Researcher: How does a small helical binder grip a surface crowded with charged and polar side chains, all competing for water? That is the problem posed by this bacterial UPF0758 domain-containing protein.

Target: MIKKTKATKIAKNKGNKTVSRGYPGGKMERLGPETLTDSELLAVIISAGIPGKSAEKIADDIIRNFGSFRGIAGQPYEKFQEIEGLGKVKIHRLAAAFEIATRIVDEVLKEYNIRLRKKKL

Starting minibinder: SEIERLKFEILVTQLQIKRKKRAIGAIEQERRELIAAIAELRADGGDNEEEIENAEDILASDERSLRENRAKLRALIAELNRLIRELKAAQ

This is the structural model for those sequences.
């Protein structure tokens, strides 16, 4: 059997039609989360689109409106409500993800500061 | 101290560069495999139009990811070079 590779299986595996084209969850599984674009990562977090607007398009709008992950962080709830397709659940998912990221940054900074203080002593 | 801060930032940036290079390599490998798979499906002579279209959609997605990842790698390398210059100036 010629090329029973992962790529041949990917080409033949259609999934269901609602997730077949450009779905970031599939890319995450095949290649890992580090390979996704910022918009694709947001699309995974918000999970689903709405009729007529894919999760990826909603994620593109988020990036367009706020510029970057840093620009998204700390935005008030009301600003996200202005983006079509972002309901309460999706906004809460985003808020939770960014709060987790904030806590990780805080932990790294605390460890860095502790190391600096110990070296001075 | 400023020197110790810079050394830590250099280490973190180097790790981020390594991680990004690994991600780019994975995308490049999948792209090569999909190109080969499309060629096989076309040469097969069967009705593979749907599989070819799906593979081409994945290729387009991978090329978008590759462009963004390469841009981020370039930014990380520029940051590393800046940090190295600052460290040399502080020493």
């Amino acid at each position: 059997m010629i090329k029973k590779t992962k790529a041949t299986k990917i080409a033949k595996n259609k999934g269901n039609k609602t997730v077949s084209r450009g779905y970031p969850g599939g890319k995450m599984e095949r290649l890992g989360p580090e390979t996704l674009t910022d918009s694709e990562l947001l699309a995974v977090i918000i999970s689903a689109g709405i009729p007529g607007k894919s999760a990826e398009k909603i994620a593109d709008d988020i990036i367009r409106n706020f510029g970057s992950f840093r620009g998204i962080a700390g935005q008030p709830y009301e600003k996200f409500q202005e983006i079509e397709g972002l309901g309460k659940v999706k906004i809460h998912r985003l808020a939770a993800a960014f709060e987790i990221a904030t806590r990780i940054v805080d932990e790294v900074l605390k460890e860095y500061n502790i190391r600096l203080r110990k070296k001075k002593l | 101290s400023e020197i110790e801060r810079l050394k830590f930032e250099i280490l973190v940036t180097q790790l981020q560069i390594k991680r990004k290079k690994r991600a780019i390599g994975a995308i490049e490998q999948e792209r090569r495999e999909l190109i080969a798979a499309i060629a096989e499906l076309r040469a097969d002579g069967g009705d593979n139009e749907e599989e070819i279209e799906n593979a081409e959609d994945i290729l387009a997605s991978d090329e978008r990811s590759l462009r963004e990842n390469r841009a981020k790698l370039r930014a990380l390398i520029a940051e590393l070079n800046r940090l190295i210059r600052e460290l040399k100036a502080a020493q």

Modeller: The binder lays its first and second helices across the site. All structures and binding outcomes here are computed, not measured. Each variant is compared with the template, the best design so far.

Researcher: What happens with p.Ala23Ile in the first helix and p.Arg64Glu in the second?

Modeller: Computed binding goes down sharply. Ala23 sits against target Glu34 and Thr35, while Arg64 only grazes target Thr37. The variant cannot be placed reliably on the target. Isoleucine may crowd a tight spot, or the charge reversal may hurt, but the effects cannot be separated.

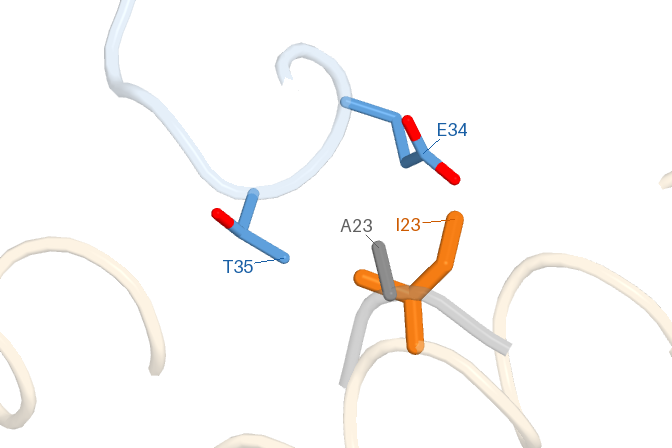
The p.Ala23Ile site beside target Glu34 and Thr35, with the old side chain gray, the new one orange and target residues blue. Each close-up shows one of several predicted models, with close polar atoms joined by dashes; the discussion ignores those that don't recur across predictions.

Researcher: And p.Asn54His, in the second helix?

Modeller: Predicted affinity holds steady. Asn54 hydrogen-bonds to the backbone of target Ile10 and Ala11. Histidine keeps the Ile10 bond and rests against Ala11, Lys14 and Ser20, while binder Glu53 loses its salt bridge to target Arg21. Gains and losses may cancel.

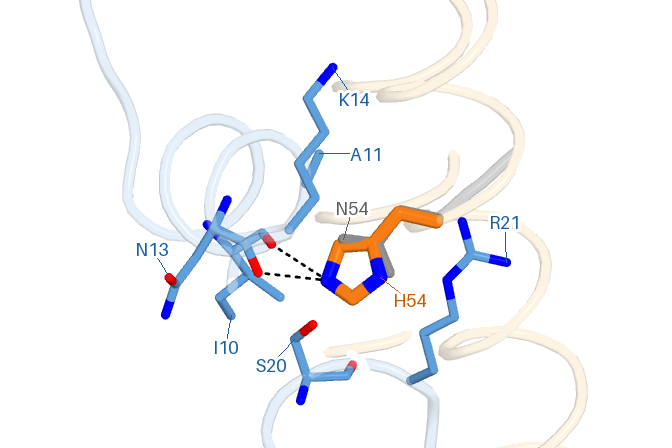
The p.Asn54His site with target Ile10, Ala11, Lys14, Ser20 and Arg21.

Researcher: What about p.Glu40Val, in the first helix?

Modeller: Computed binding barely moves. Glutamate lies against target Lys3, and the nonpolar valine against Ile2 instead. Elsewhere the binder's Glu53 bridge and Ala55's contact with target Ala11 lapse, so neither seems essential.

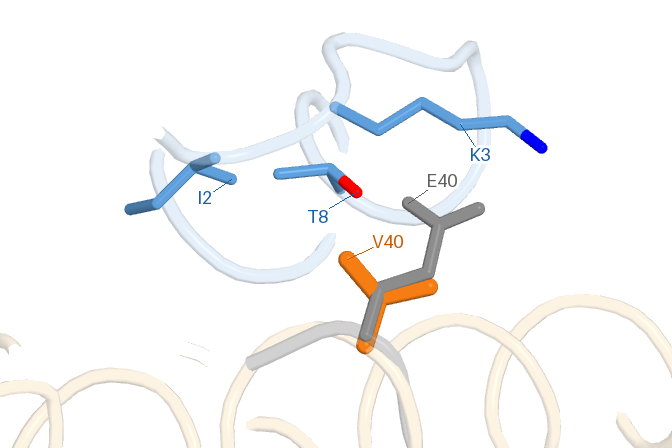
The p.Glu40Val site with target Ile2, Lys3 and Thr8.

Researcher: How does p.Phe8Ile fare, early in that helix?

Modeller: Predicted affinity is about the same. The phenylalanine ring meets target Tyr112, whereas the smaller isoleucine finds no lasting partner. Binder Ala55 and Ile58 also lose touch with target Ala11 and Ile10. The aromatic pairing apparently contributes little.

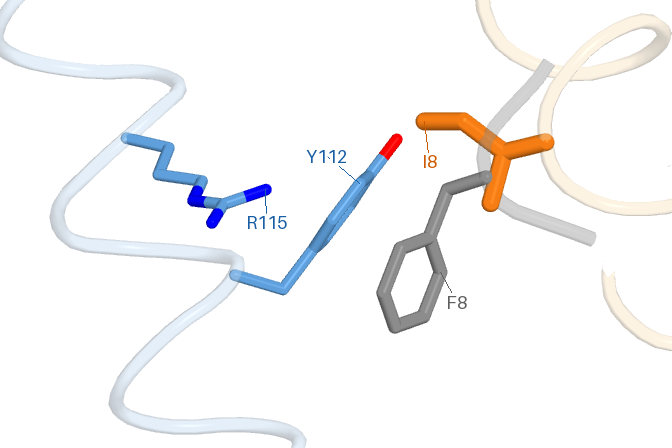
The p.Phe8Ile site with target Tyr112 and Arg115.

Researcher: What do p.Leu15Glu and p.Ala26Leu do together in the first helix?

Modeller: Computed binding goes up, and this variant becomes the template. Position 15 stays clear of the target with either residue. Ala26 only brushes target Leu31, but the longer leucine settles against Thr35. Added nonpolar contact is a plausible cause, although neither mutation is tested alone.

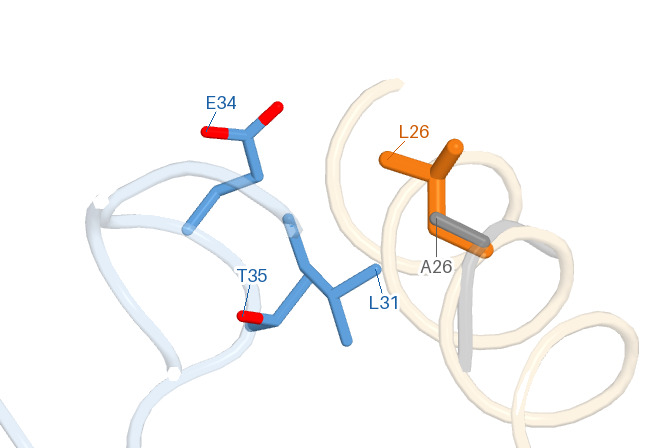
The p.Ala26Leu site with target Leu31, Glu34 and Thr35.

Researcher: What comes of p.Glu51Asp, early in the second helix?

Modeller: Predicted affinity stays level. Glutamate touches target Ala11 and Lys12. The shorter aspartate keeps the charge but reaches only Lys12, suggesting that the Ala11 contact is dispensable.

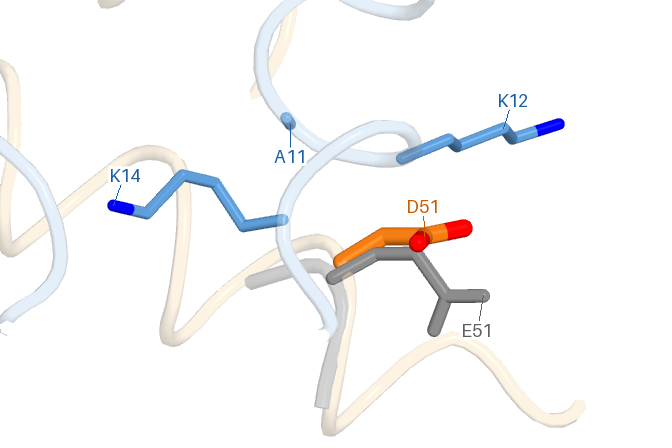
The p.Glu51Asp site with target Ala11, Lys12 and Lys14.

Researcher: And p.Glu51Trp with p.Ser65Asp, along the same helix?

Modeller: There is no clear change in computed binding. Tryptophan lies against target Lys12 and Gly15, leaving Ala11. Ser65 hydrogen-bonds to target Lys27 and Glu40, whereas aspartate forms a salt bridge with Lys27 alone. The binder shifts, and its Ser61 loses hydrogen bonds to target Gly22 and Lys27. The new contacts may simply offset those lost.

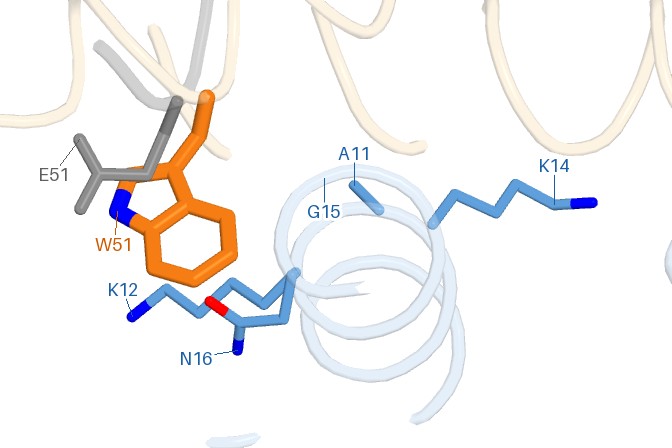
The p.Glu51Trp site with target Ala11, Lys12 and Gly15.

Researcher: What about p.Asp47Asn, in the loop between those helices?

Modeller: It leaves predicted affinity essentially unchanged. Neither residue engages the target, so removing the charge has little to act on. Binder Asn54 loses its bond to the target's Ala11 backbone, at no evident cost.

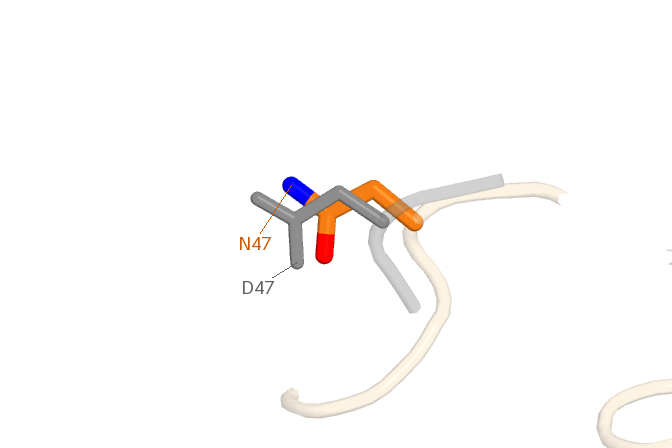
The p.Asp47Asn site, with no target residue near enough to draw.

Researcher: How about p.Arg5Glu in the first helix with p.Asp57Glu in the second?

Modeller: Computed binding remains comparable. Position 5 skims target Tyr112 with either charge. Asp57 forms a salt bridge with target Arg21, but the longer glutamate gives that up and merely brushes Ser20. Binder Ser61 also loses its bond to the target's Gly22 backbone.

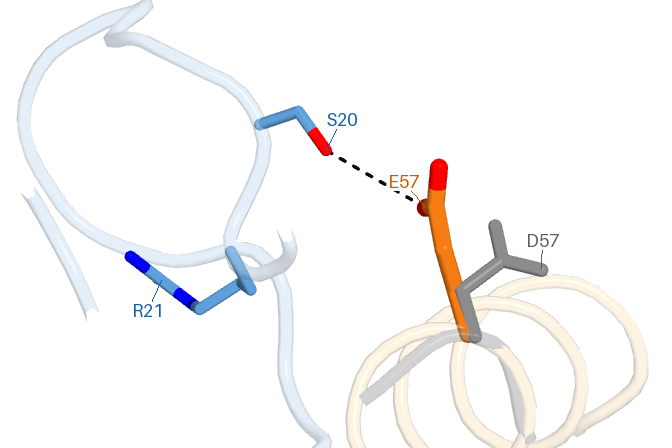
The p.Asp57Glu site with target Ser20 and Arg21.

Researcher: And p.Arg19Asn, in the first helix, with p.Asp57Asn?

Modeller: Predicted affinity neither rises nor falls appreciably. Arg19's faint contact with target Glu34 disappears, and neutral Asn57 only grazes Arg21. Both variants at position 57 drop the salt bridge, which suggests it is worth little, perhaps because water competes for those charges.

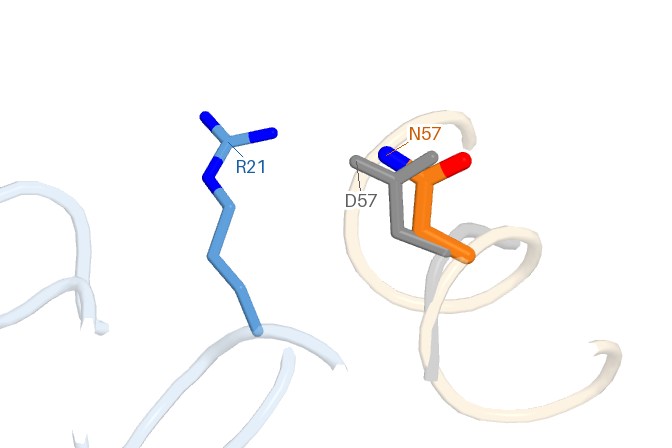
The p.Asp57Asn site with target Arg21.

Researcher: What does p.Ser61Gln do, midway along the second helix?

Modeller: Predicted affinity falls. Ser61 hydrogen-bonds to target Lys27, Glu40 and the Gly22 backbone. Glutamine loses these bonds and leans on Tyr23, while binder Ser65 loses its bond to target Glu40. Glutamine is polar too, but probably too long for a network that fits a short hydroxyl side chain.

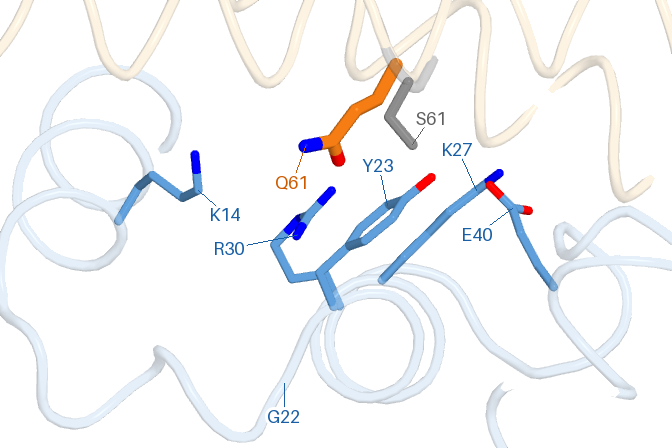
The p.Ser61Gln site with target Gly22, Tyr23, Lys27 and Glu40.

Researcher: What about p.Ile27Leu, in the first helix?

Modeller: Predicted affinity rises, so the template takes on this mutation. Isoleucine touches target Thr35, while leucine reaches both Thr35 and Leu31. The two are the same size, but leucine branches farther from the backbone, which likely lets it cover this nonpolar patch better.

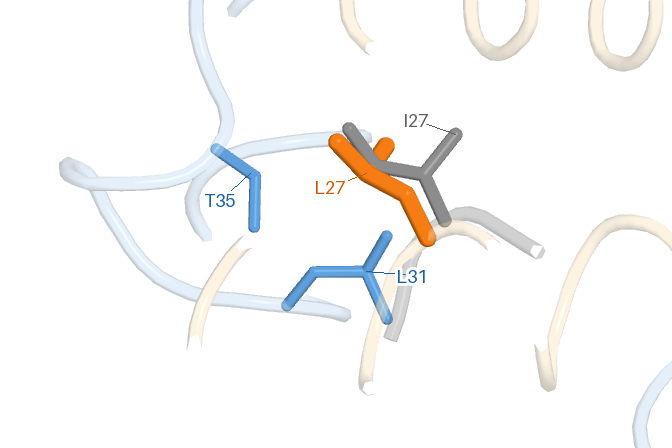
The p.Ile27Leu site with target Leu31 and Thr35.

Researcher: And p.Ile58Met, in the second helix?

Modeller: Computed binding is much as before. The flexible methionine keeps isoleucine's contact with target Ile10 and extends to Arg30, but the extra reach brings no evident benefit.

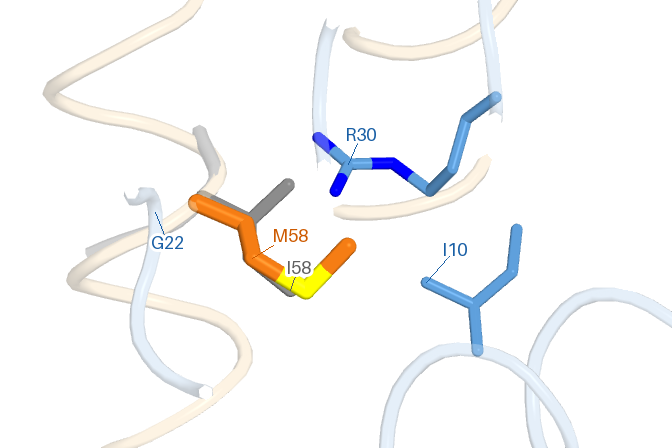
The p.Ile58Met site with target Ile10, Gly22 and Arg30.

Researcher: What if p.Leu27Arg accompanies p.Ile58Met?

Modeller: Predicted affinity falls steeply. In the template, Leu27 covers target Leu31 and Thr35, and Ile58 meets Ile10. The variant has no dependable bound arrangement. Since p.Ile58Met alone is tolerated, arginine is the likely cause, presumably by forcing a long, charged side chain onto nonpolar surface.

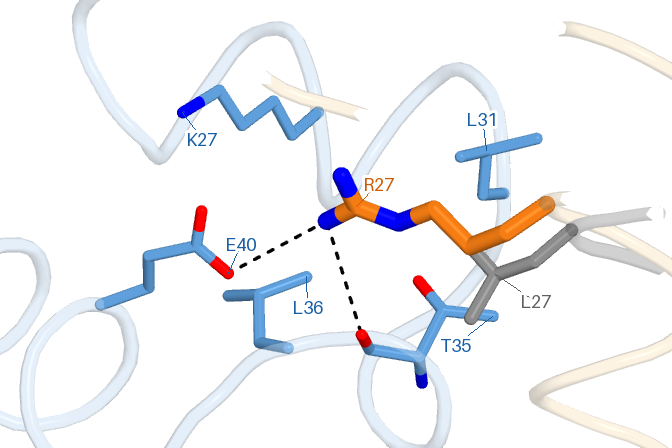
The p.Leu27Arg site with target Lys27, Leu31, Thr35, Leu36 and Glu40.

Researcher: How does p.Glu51Asp behave on the current template?

Modeller: Once more, computed binding is flat. Aspartate keeps target Lys12 and lets go of Ala11, supporting the idea that length matters little here.

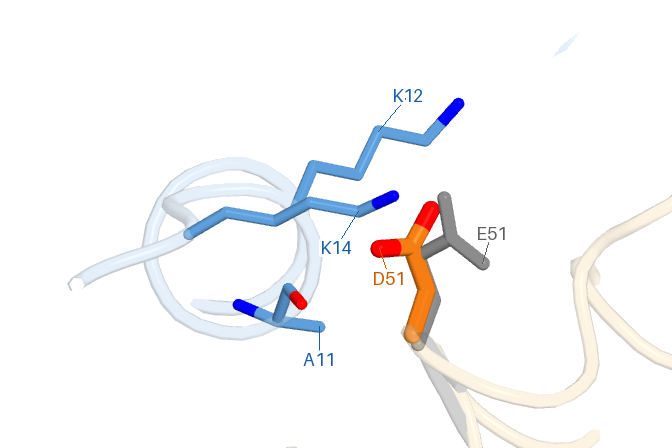
The p.Glu51Asp site with target Ala11, Lys12 and Lys14.

Researcher: What about p.Asn69Leu, later in the second helix?

Modeller: Computed binding goes up, and the mutation joins the template. Asparagine hydrogen-bonds to the backbone of target Thr35, whereas leucine nestles against that residue. Shielding nonpolar surface may be worth more here than a hydrogen bond that water could also supply.

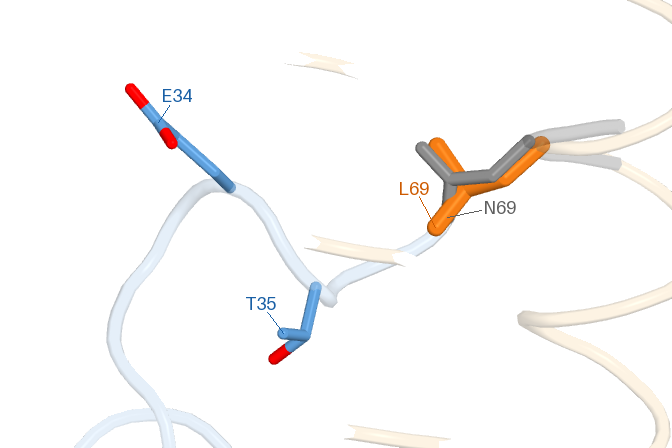
The p.Asn69Leu site with target Glu34 and Thr35.

Researcher: And p.Arg5Lys, near the binder's N-terminus?

Modeller: Predicted affinity shows no real difference. Lysine keeps the positive charge and, like arginine, makes only glancing contact with target Tyr112.

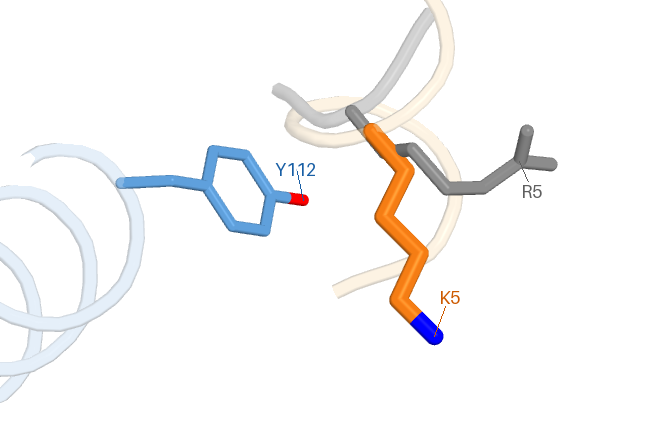
The p.Arg5Lys site with target Tyr112.

Researcher: Which design is best overall?

Modeller: The template carrying p.Leu15Glu, p.Ala26Leu, p.Ile27Leu and p.Asn69Leu. Its computed binding is far above that of the starting design, and its interface is modelled with confidence.

Final minibinder: SEIERLKFEILVTQEQIKRKKRAIGLLEQERRELIAAIAELRADGGDNEEEIENAEDILASDERSLRELRAKLRALIAELNRLIRELKAAQ

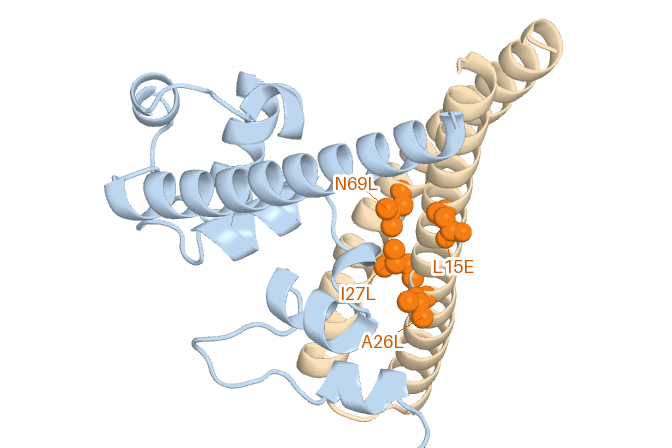
The final complex, with the target pale blue, the binder pale orange and the side chains that differ from the start as orange spheres.

Researcher: So what does this target want from a binder?

Modeller: The predictions favor nonpolar cover around target Leu31 and Thr35. Leucines at binder positions 26, 27 and 69 all meet Thr35, alongside Ala23, with the clearest evidence for 27 and 69. They also favor a small polar side chain at 61, where serine joins Ser65 in bonding to target Lys27 and Glu40.

Around these, binder Ile58 touches target Ile10, and Asn54 bonds to the Ala11 backbone. Salt bridges link binder Arg22 to target Glu34, Glu30 and Asp62 to Arg30, Glu50 to Lys14, and Lys72 to Asp38, though their individual worth is untested. Binder positions 5, 8, 40, 47, 51 and 57 appear tolerant.

The predictions argue against arginine at 27, a long side chain such as glutamine at 61, and combining isoleucine at 23 with glutamate at 64.